The binder, a nanobody, covered a patch of short strands and loops on a PASTA domain-containing protein from Actinomycetota. At one edge of the patch lay a helix bearing a tryptophan and an arginine.

Target sequence: MANTRVHRLISDGPPIRTWVMPDLGGLGRQRAESWVEDSGFRVTVRQVRITGRPAGTVVGQLPLAGYPIRSNDIVELTVAR

Starting binder: QVQLVESGGGLVQAGGSLRLSCAASGRSISNYAVGWFRQAPGKERDIVAAINSSGDTTYYADSVKGRFTISRDNAKNTVYLQMNSLKPEDTAVYYCNAVYLDKGTGKLYQSWGQGTQVTVSS

The two are predicted to dock like this:
């Protein structure tokens, strides 16, 4: 069976409660949501109309890439429509 | 996989400065977000500073804001932590962590260094 942790933050090292948030920009909405949920975080999605961007792609995130993400944080994805 | 080696730790008097390096090999660090974490005896490892792949977004823990600066040098495949105005409570093992999410496969790559000891004497 393939390694099921390919799509999420690894949590089986030292007792670490804070991770560095990766860049989700450019992912399709479904893949980004799945990554967030498979990593054990909750996700909310808001949609924005942006000219020149493919519909259904992530154009923003909170926490920002490079910022910390902690246990029980909620990831907000901004998706182009 | 990227491999990370920290260096630049040592013993320094309070008020002094040190510059830590996180040298990457095996792959370019340019696509990775990188964080510096520290762990003092009896405490959990926690984040100190972090920088995104482009270098335009940084994070600092409140305890180090204004004293520590994270930076990256893609030509040297290295991320730095400049630590100024060091205090005894900064004494810890410092680790760098690099993360990269491959947009094509959805696979997350993550690596840790071995750590470098920083000891700040009063």
């Amino acid at each position: 069976m393939a390694n099921t942790r390919v799509h999420r933050l690894i949590s089986d090292g030292p007792p670490i409660r804070t991770w560095v948030m990766p860049d989700l920009g450019g992912l399709g909405r479904q893949r980004a949501e799945s990554w967030v949920e498979d990593s054990g975080f909750r996700v909310t999605v808001r949609q924005v109309r942006i000219t020149g961007r493919p519909a259904g792609t992530v154009v923003g995130q909170l926490p920002l890439a490079g910022y910390p993400i902690r246990s029980n944080d909620i990831v907000e994805l901004t998706v182009a429509r | 996989q990227v491999q990370l080696v920290e260096s630049g730790g040592g013993l320094v008097q309070a008020g002094g400065s040190l510059r830590l390096s996180c040298a990457a090999s095996g792959r370019s660090i340019s696509n990775y977000a990188v964080g510096w974490f520290r762990q003092a005896p009896g405490k959990e490892r926690d984040i100190v500073a972090a920088i995104n792949s482009s270098g335009d977004t940084t994070y600092y823990a409140d305890s180090v804001k204004g004293r520590f600066t994270i930076s990256r040098d893609n030509a040297k495949n290295t991320v730095y932590l400049q630590m100024n105005s060091l205090k005894p409570e900064d004494t810890a093992v410092y680790y760098c962590n690099a993360v990269y999410l491959d947009k094509g496969t959805g696979k997350l790559y993550q690596s840790w260094g071995q750590g470098t000891q920083v000891t700040v004497s009063s």

Nothing was measured in the lab: the structures were computed, and each effect was judged from the predicted interface. Residues are numbered sequentially along each chain, not by an antibody scheme.

At the start, the binder's framework lay against target I16, R17, T18 and V20, and CDR2 met the target stretch from L64 to P68. CDR3 reached across the target loop from P22 to L27, as far as R31 and W35 on the helix. Each mutant was made from, and compared with, the best design so far, called the reference.

## L101A

L101A shortened a CDR3 leucine that rested against target L24, L27 and W35. With this mutation, the complex was predicted to form less readily, and the starting design remained the reference. The alanine reached only target P22, and the binder shifted, bringing its F37 against target W19. A methyl group was probably too small to cover the hydrophobic cluster between loop and helix.

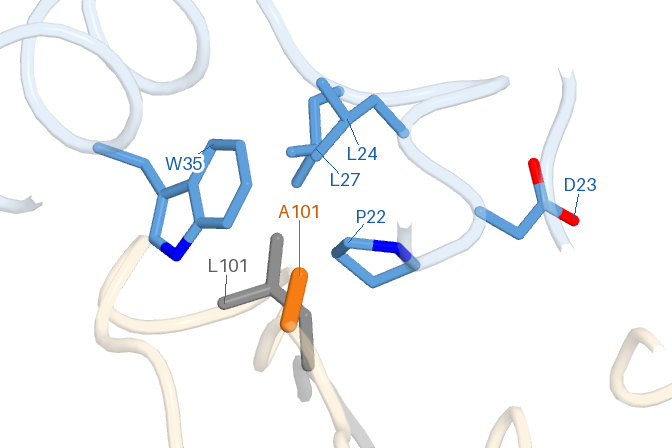
L101A beside target P22, D23, L24, L27 and W35, with the old side chain in gray, the new one in orange and target residues in blue. The close-ups each come from a single predicted structure, whose polar contacts are dashed; some don't hold up in repeat predictions, and the text doesn't count them.

## I51L

I51L moved the branch point of a CDR2 side chain that only grazed target G66. Predicted engagement of the target waned, so the isoleucine stayed. Leucine made the same marginal contact, while binder V99 lost its packing against target V20. The effect may have been indirect, through the way residue 51 supports the binder's fold, since its own contacts did not explain it.

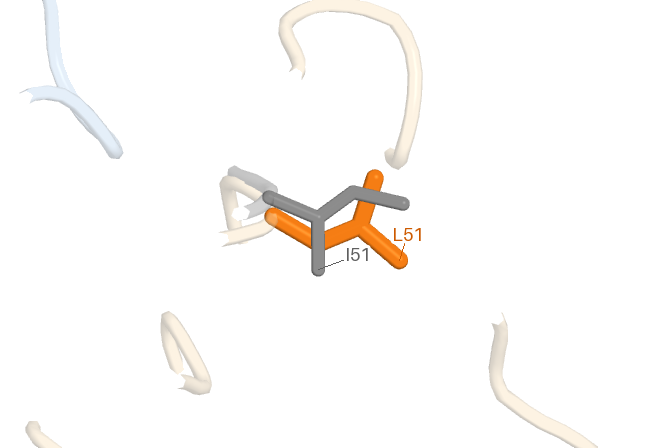
The I51L site, with no target residue near enough to be drawn.

## N52F

N52F put an aromatic ring in place of a CDR2 asparagine that lay against target A65. In the prediction, this mutant engaged the target far less strongly than the reference did, and it was dropped. It could not be placed on the target with confidence, leaving no new contacts to interpret. The ring may have been too bulky for so close an approach to the target loop.

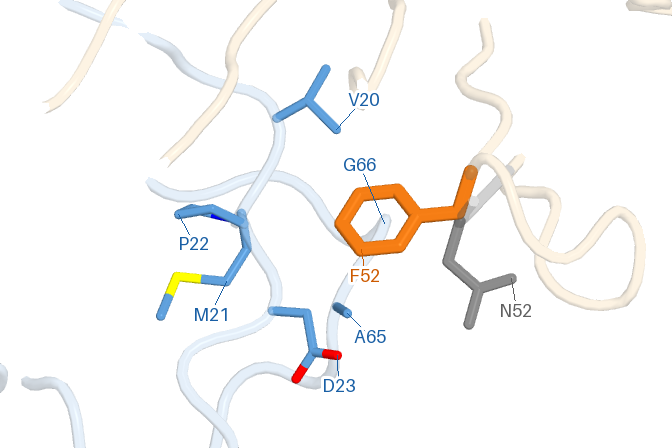
N52F with target V20 through D23, A65 and G66.

## A50I

A50I enlarged a CDR2 alanine that touched target V20. It rendered the binder about as potent as before in predicted binding, and was not carried forward. Isoleucine kept V20 and also reached target G66, Y67 and P68. There was evidently room for it, but the cost of fitting a branched side chain may have offset the extra packing.

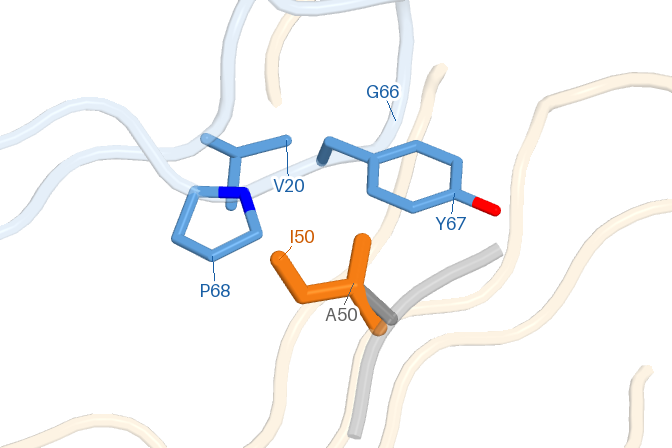
A50I with target V20, G66, Y67 and P68.

## L108R

L108R introduced a positive charge where a CDR3 leucine leaned on target P22. The complex was expected to form far less readily, and the leucine was retained. No reliable pose emerged for the mutant. A plausible reason is that the largely nonpolar surface around the proline offered little to compensate for stripping water from a guanidinium group.

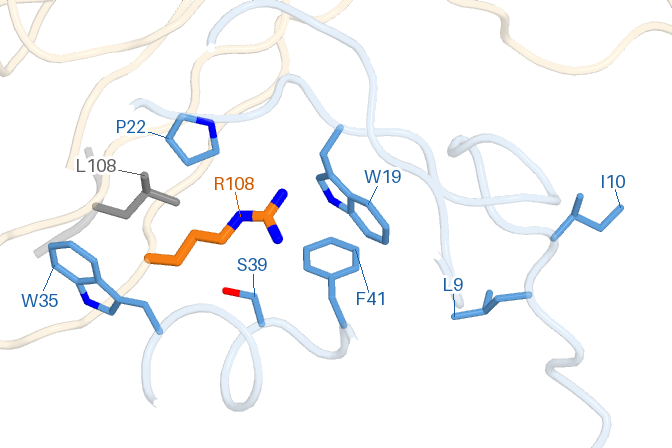
L108R with target L9, I10, W19, P22, W35, S39 and F41.

## A50H

A50H placed an imidazole at the binder alanine next to target V20. Modelled engagement weakened, and the reference stood. Histidine touched target V20 and G66, but the binder shifted: its I47 left target T18 and its T57 left target Y67, although its L101 gained target P22. Since isoleucine had been tolerated here, the ring's shape or polarity seemed a likelier cause than added bulk alone.

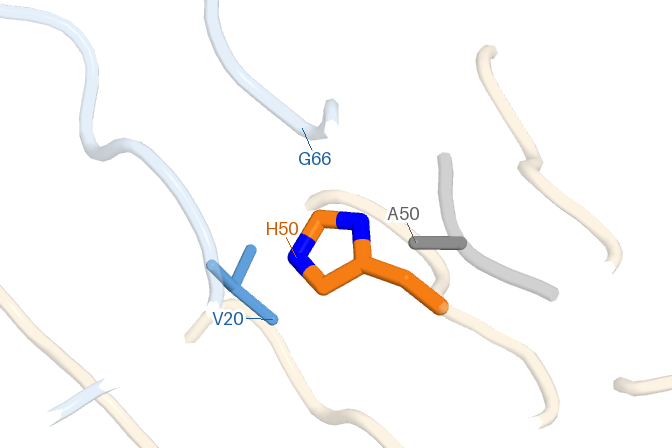
A50H with target V20 and G66.

## T57F

T57F replaced a CDR2 threonine that sat against target L64 and Y67. The mutant was predicted to engage the target less strongly than the reference, and was set aside. Phenylalanine kept the contact with Y67 but lost L64. Pairing two aromatic rings apparently did not make up for the fit of a small, branched residue against both neighbours.

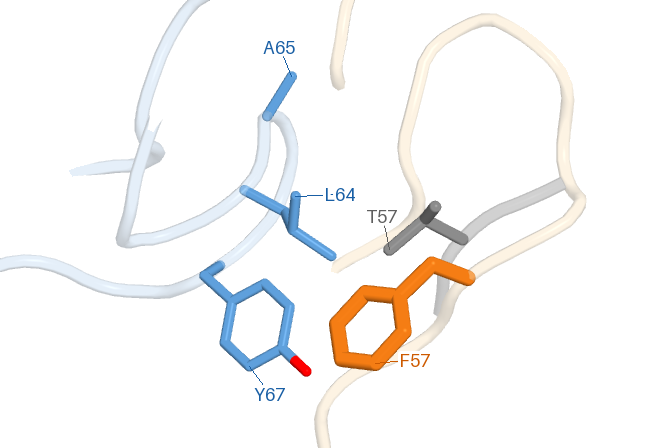
T57F with target L64, A65 and Y67.

## V99K

V99K exchanged a CDR3 valine, in contact with target V20, for a long, charged side chain. It made the binder less potent in computed binding, so the valine was kept. The binder adopted a different pose, with the lysine against target Y67. The original valine-to-valine contact probably left no good place for a charge.

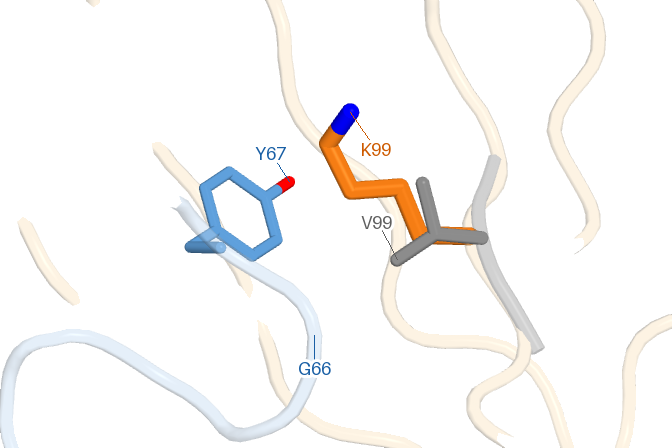
V99K with target G66 and Y67, the old binder laid onto the new pose.

## L108A

L108A trimmed the CDR3 leucine that lay on target P22. Once it was shortened, the complex was predicted to form less readily, and the reference did not change. Alanine lost P22, touched target W35 and made backbone-to-backbone hydrogen bonds with target R8 and I10, while binder L101 picked up P22. These contacts did not compensate, suggesting that the leucine's nonpolar bulk mattered, though removing it cost less than substituting arginine had.

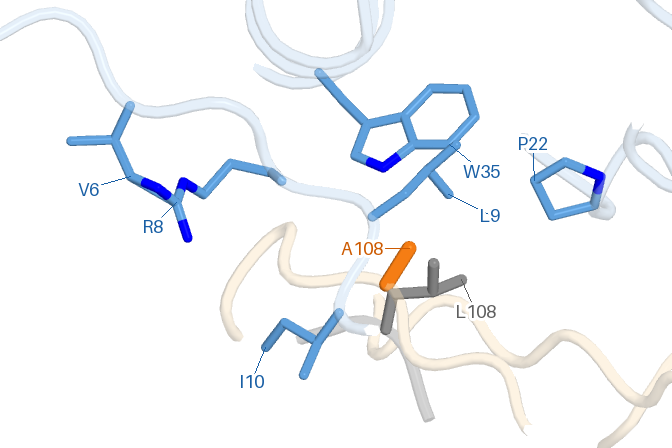
L108A with target V6, R8, L9, I10, P22 and W35.

## N52H

N52H swapped the binder asparagine beside target A65 for a ring that could still form hydrogen bonds. Engagement declined in the prediction, and the asparagine stayed. Histidine also lay against A65, so the contacts gave no clear explanation. Taken with the larger loss for phenylalanine, the result hinted at a preference for a compact, polar residue.

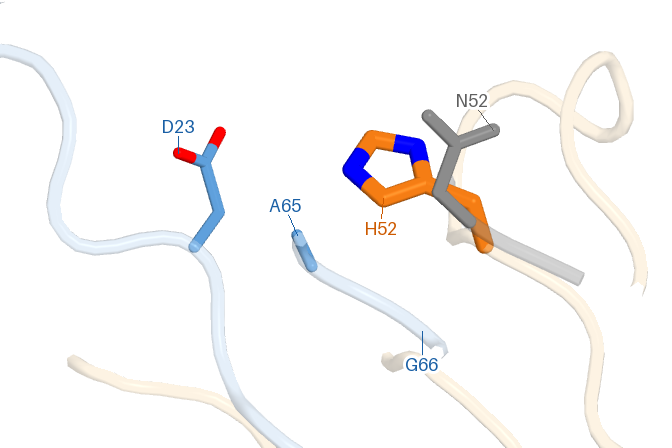
N52H with target D23, A65 and G66.

## L101M

L101M substituted an unbranched side chain for the CDR3 leucine on target L24, L27 and W35. This mutant was computed to engage the target more strongly than the reference did, and it became the new reference. Methionine held all three contacts and added target P22, while binder K103 gained a hydrogen bond to the backbone of target D23. Its length and flexibility probably let it fill the hydrophobic cluster while CDR3 settled against the target loop.

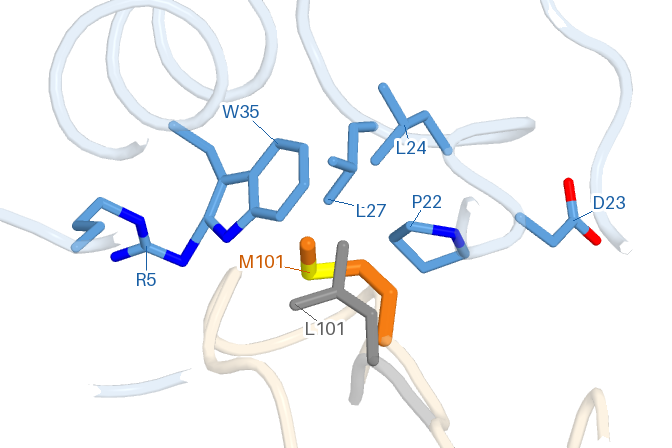
L101M with target R5, P22, D23, L24, L27 and W35.

## G35W

G35W put the largest side chain at a CDR1 glycine that scarcely reached target V20. It left the binder far less potent in predicted binding, and was discarded. The mutant had no dependable placement on the target. An indole here may have propped the two surfaces apart or disturbed the binder's own packing.

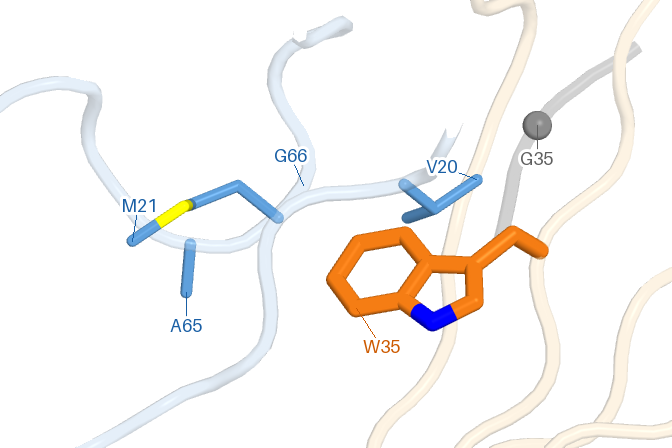
Binder mutation G35W with target V20, M21, A65 and G66.

## A33Q

A33Q lengthened a CDR1 alanine that made only glancing contact with target V20, M21 and G66. With glutamine there, the complex was expected to form more readily, and A33Q/L101M became the reference. The new residue fitted against target P22, A65 and G66 and formed a hydrogen bond to the backbone of target D23. It seemed to fill a gap between two target segments while finding a partner for its polar end.

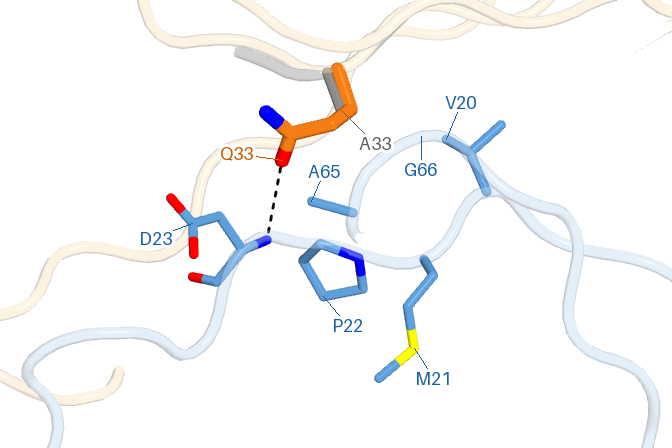
A33Q with target V20 through D23, A65 and G66.

## G104K

G104K added a charged side chain to a CDR3 glycine whose backbone was hydrogen-bonded to target R31. Predicted engagement persisted essentially unchanged, and the mutation was not adopted. Lysine kept the same bond and added no contact. Its side chain probably pointed into solvent, which would explain why a positive charge near an arginine did no evident harm.

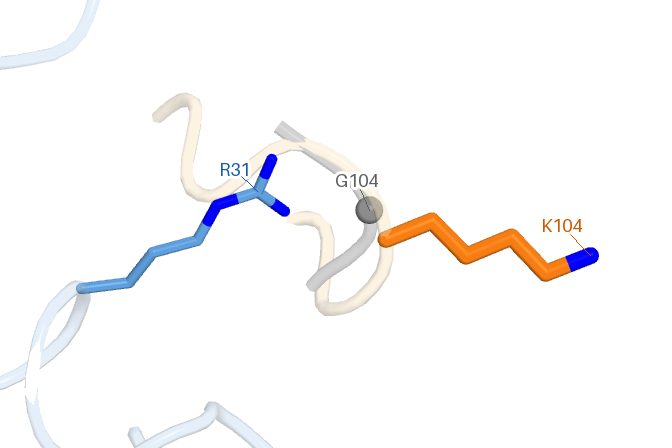
G104K with target R31.

## M101W

M101W set an indole in place of the binder methionine, which in this reference touched target L24, L27 and W35. The modelled mutant engaged the target far less strongly than the reference, so methionine remained. Tryptophan kept L27 and W35 but lost L24. Binder F37 and A50 gained packing on target T18 and V20, respectively, but binder R45 left target I16, and the salt bridges from binder E44 to target R17 and binder K103 to target D23 broke. The rigid ring likely fitted the cluster poorly and unsettled even distant parts of the interface.

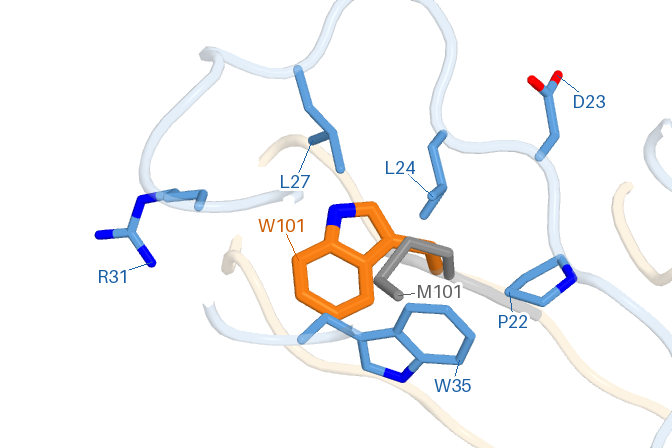
M101W with target P22, D23, L24, L27, R31 and W35.

## N52L

N52L gave a nonpolar side chain of similar size to the CDR2 asparagine, which by now only brushed target A65 and G66. It rendered the binder far less potent in computed binding, and was rejected. Leucine lay against target A65, while binder Q33 lost its packing with target P22, A65 and G66 and gained a hydrogen bond to the backbone of target M21. Leucine may have displaced the glutamine. That could not be the whole story at this position, because phenylalanine and histidine had both done harm before Q33 was present.

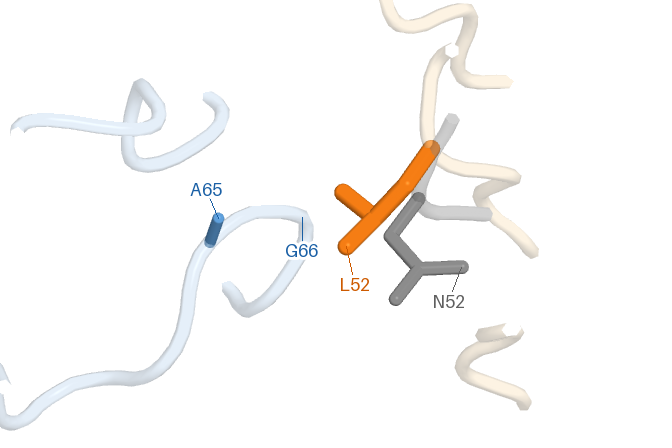
N52L with target A65 and G66.

## L108Y

L108Y brought an aromatic ring to the CDR3 position where leucine now contacted target L9, P22 and W35. The complex was predicted to form about as readily as before, and the leucine was kept. Tyrosine preserved P22 and W35 and traded target L9 for I10. Its ring presumably supplied comparable nonpolar surface, which alanine and arginine had not.

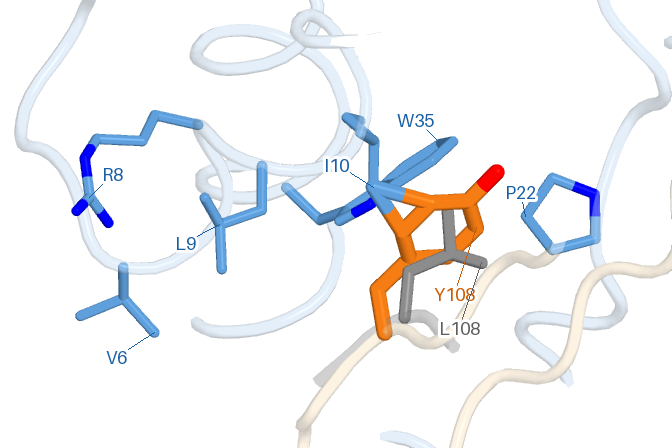
L108Y with target V6, R8, L9, I10, P22 and W35.

## What the target wanted

The best design overall was A33Q/L101M, with a confidently modelled interface and predicted binding far better than that of the starting design.

Final binder: QVQLVESGGGLVQAGGSLRLSCAASGRSISNYQVGWFRQAPGKERDIVAAINSSGDTTYYADSVKGRFTISRDNAKNTVYLQMNSLKPEDTAVYYCNAVYMDKGTGKLYQSWGQGTQVTVSS

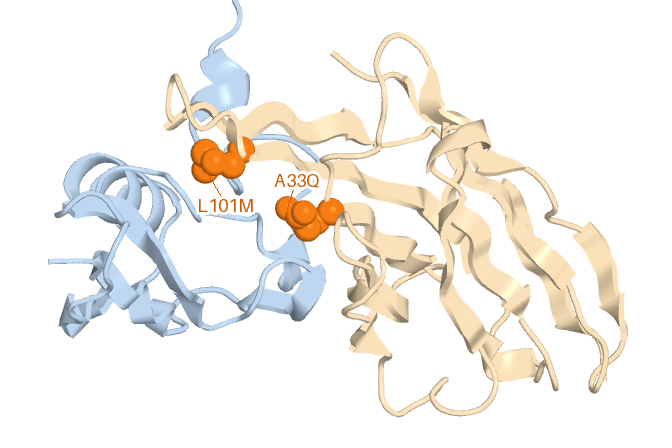
The whole final complex, with the target in pale blue, the binder in pale orange and the side chains that differ from the start as orange spheres.

The predictions favored hydrophobic CDR3 side chains fitted to the surface running from target V20 and P22 to L24, L27 and W35. At binder position 101, flexible methionine did better than leucine, while alanine seemed too small and tryptophan too large. Position 108 suited a sizeable uncharged residue, leucine or tyrosine, and position 99 preferred valine to lysine. Polar contacts bordered this patch: glutamine at binder position 33 reached the backbone of target D23, and binder K103 formed a salt bridge with the same aspartate. Position 104 held target R31 through its backbone, and accepted either glycine or lysine.

The framework supplied much of the remaining interface, though it was never mutated. Binder F37 and I47 lay on the target strands, R45 and W112 met target P14 and I16, and E44 and D46 made polar contacts with target R17 and T18, respectively.

Elsewhere in the binder, the predictions favored keeping G35, I51, T57 and especially the compact, polar N52, with alanine or isoleucine at position 50. They argued against positive charge at 99 or 108, and against the rings tried at 35, 50, 52, 57 and 101. Extra contacts alone were no guarantee of better predicted binding: both gains came from flexible side chains that reached the target loop around P22 and D23.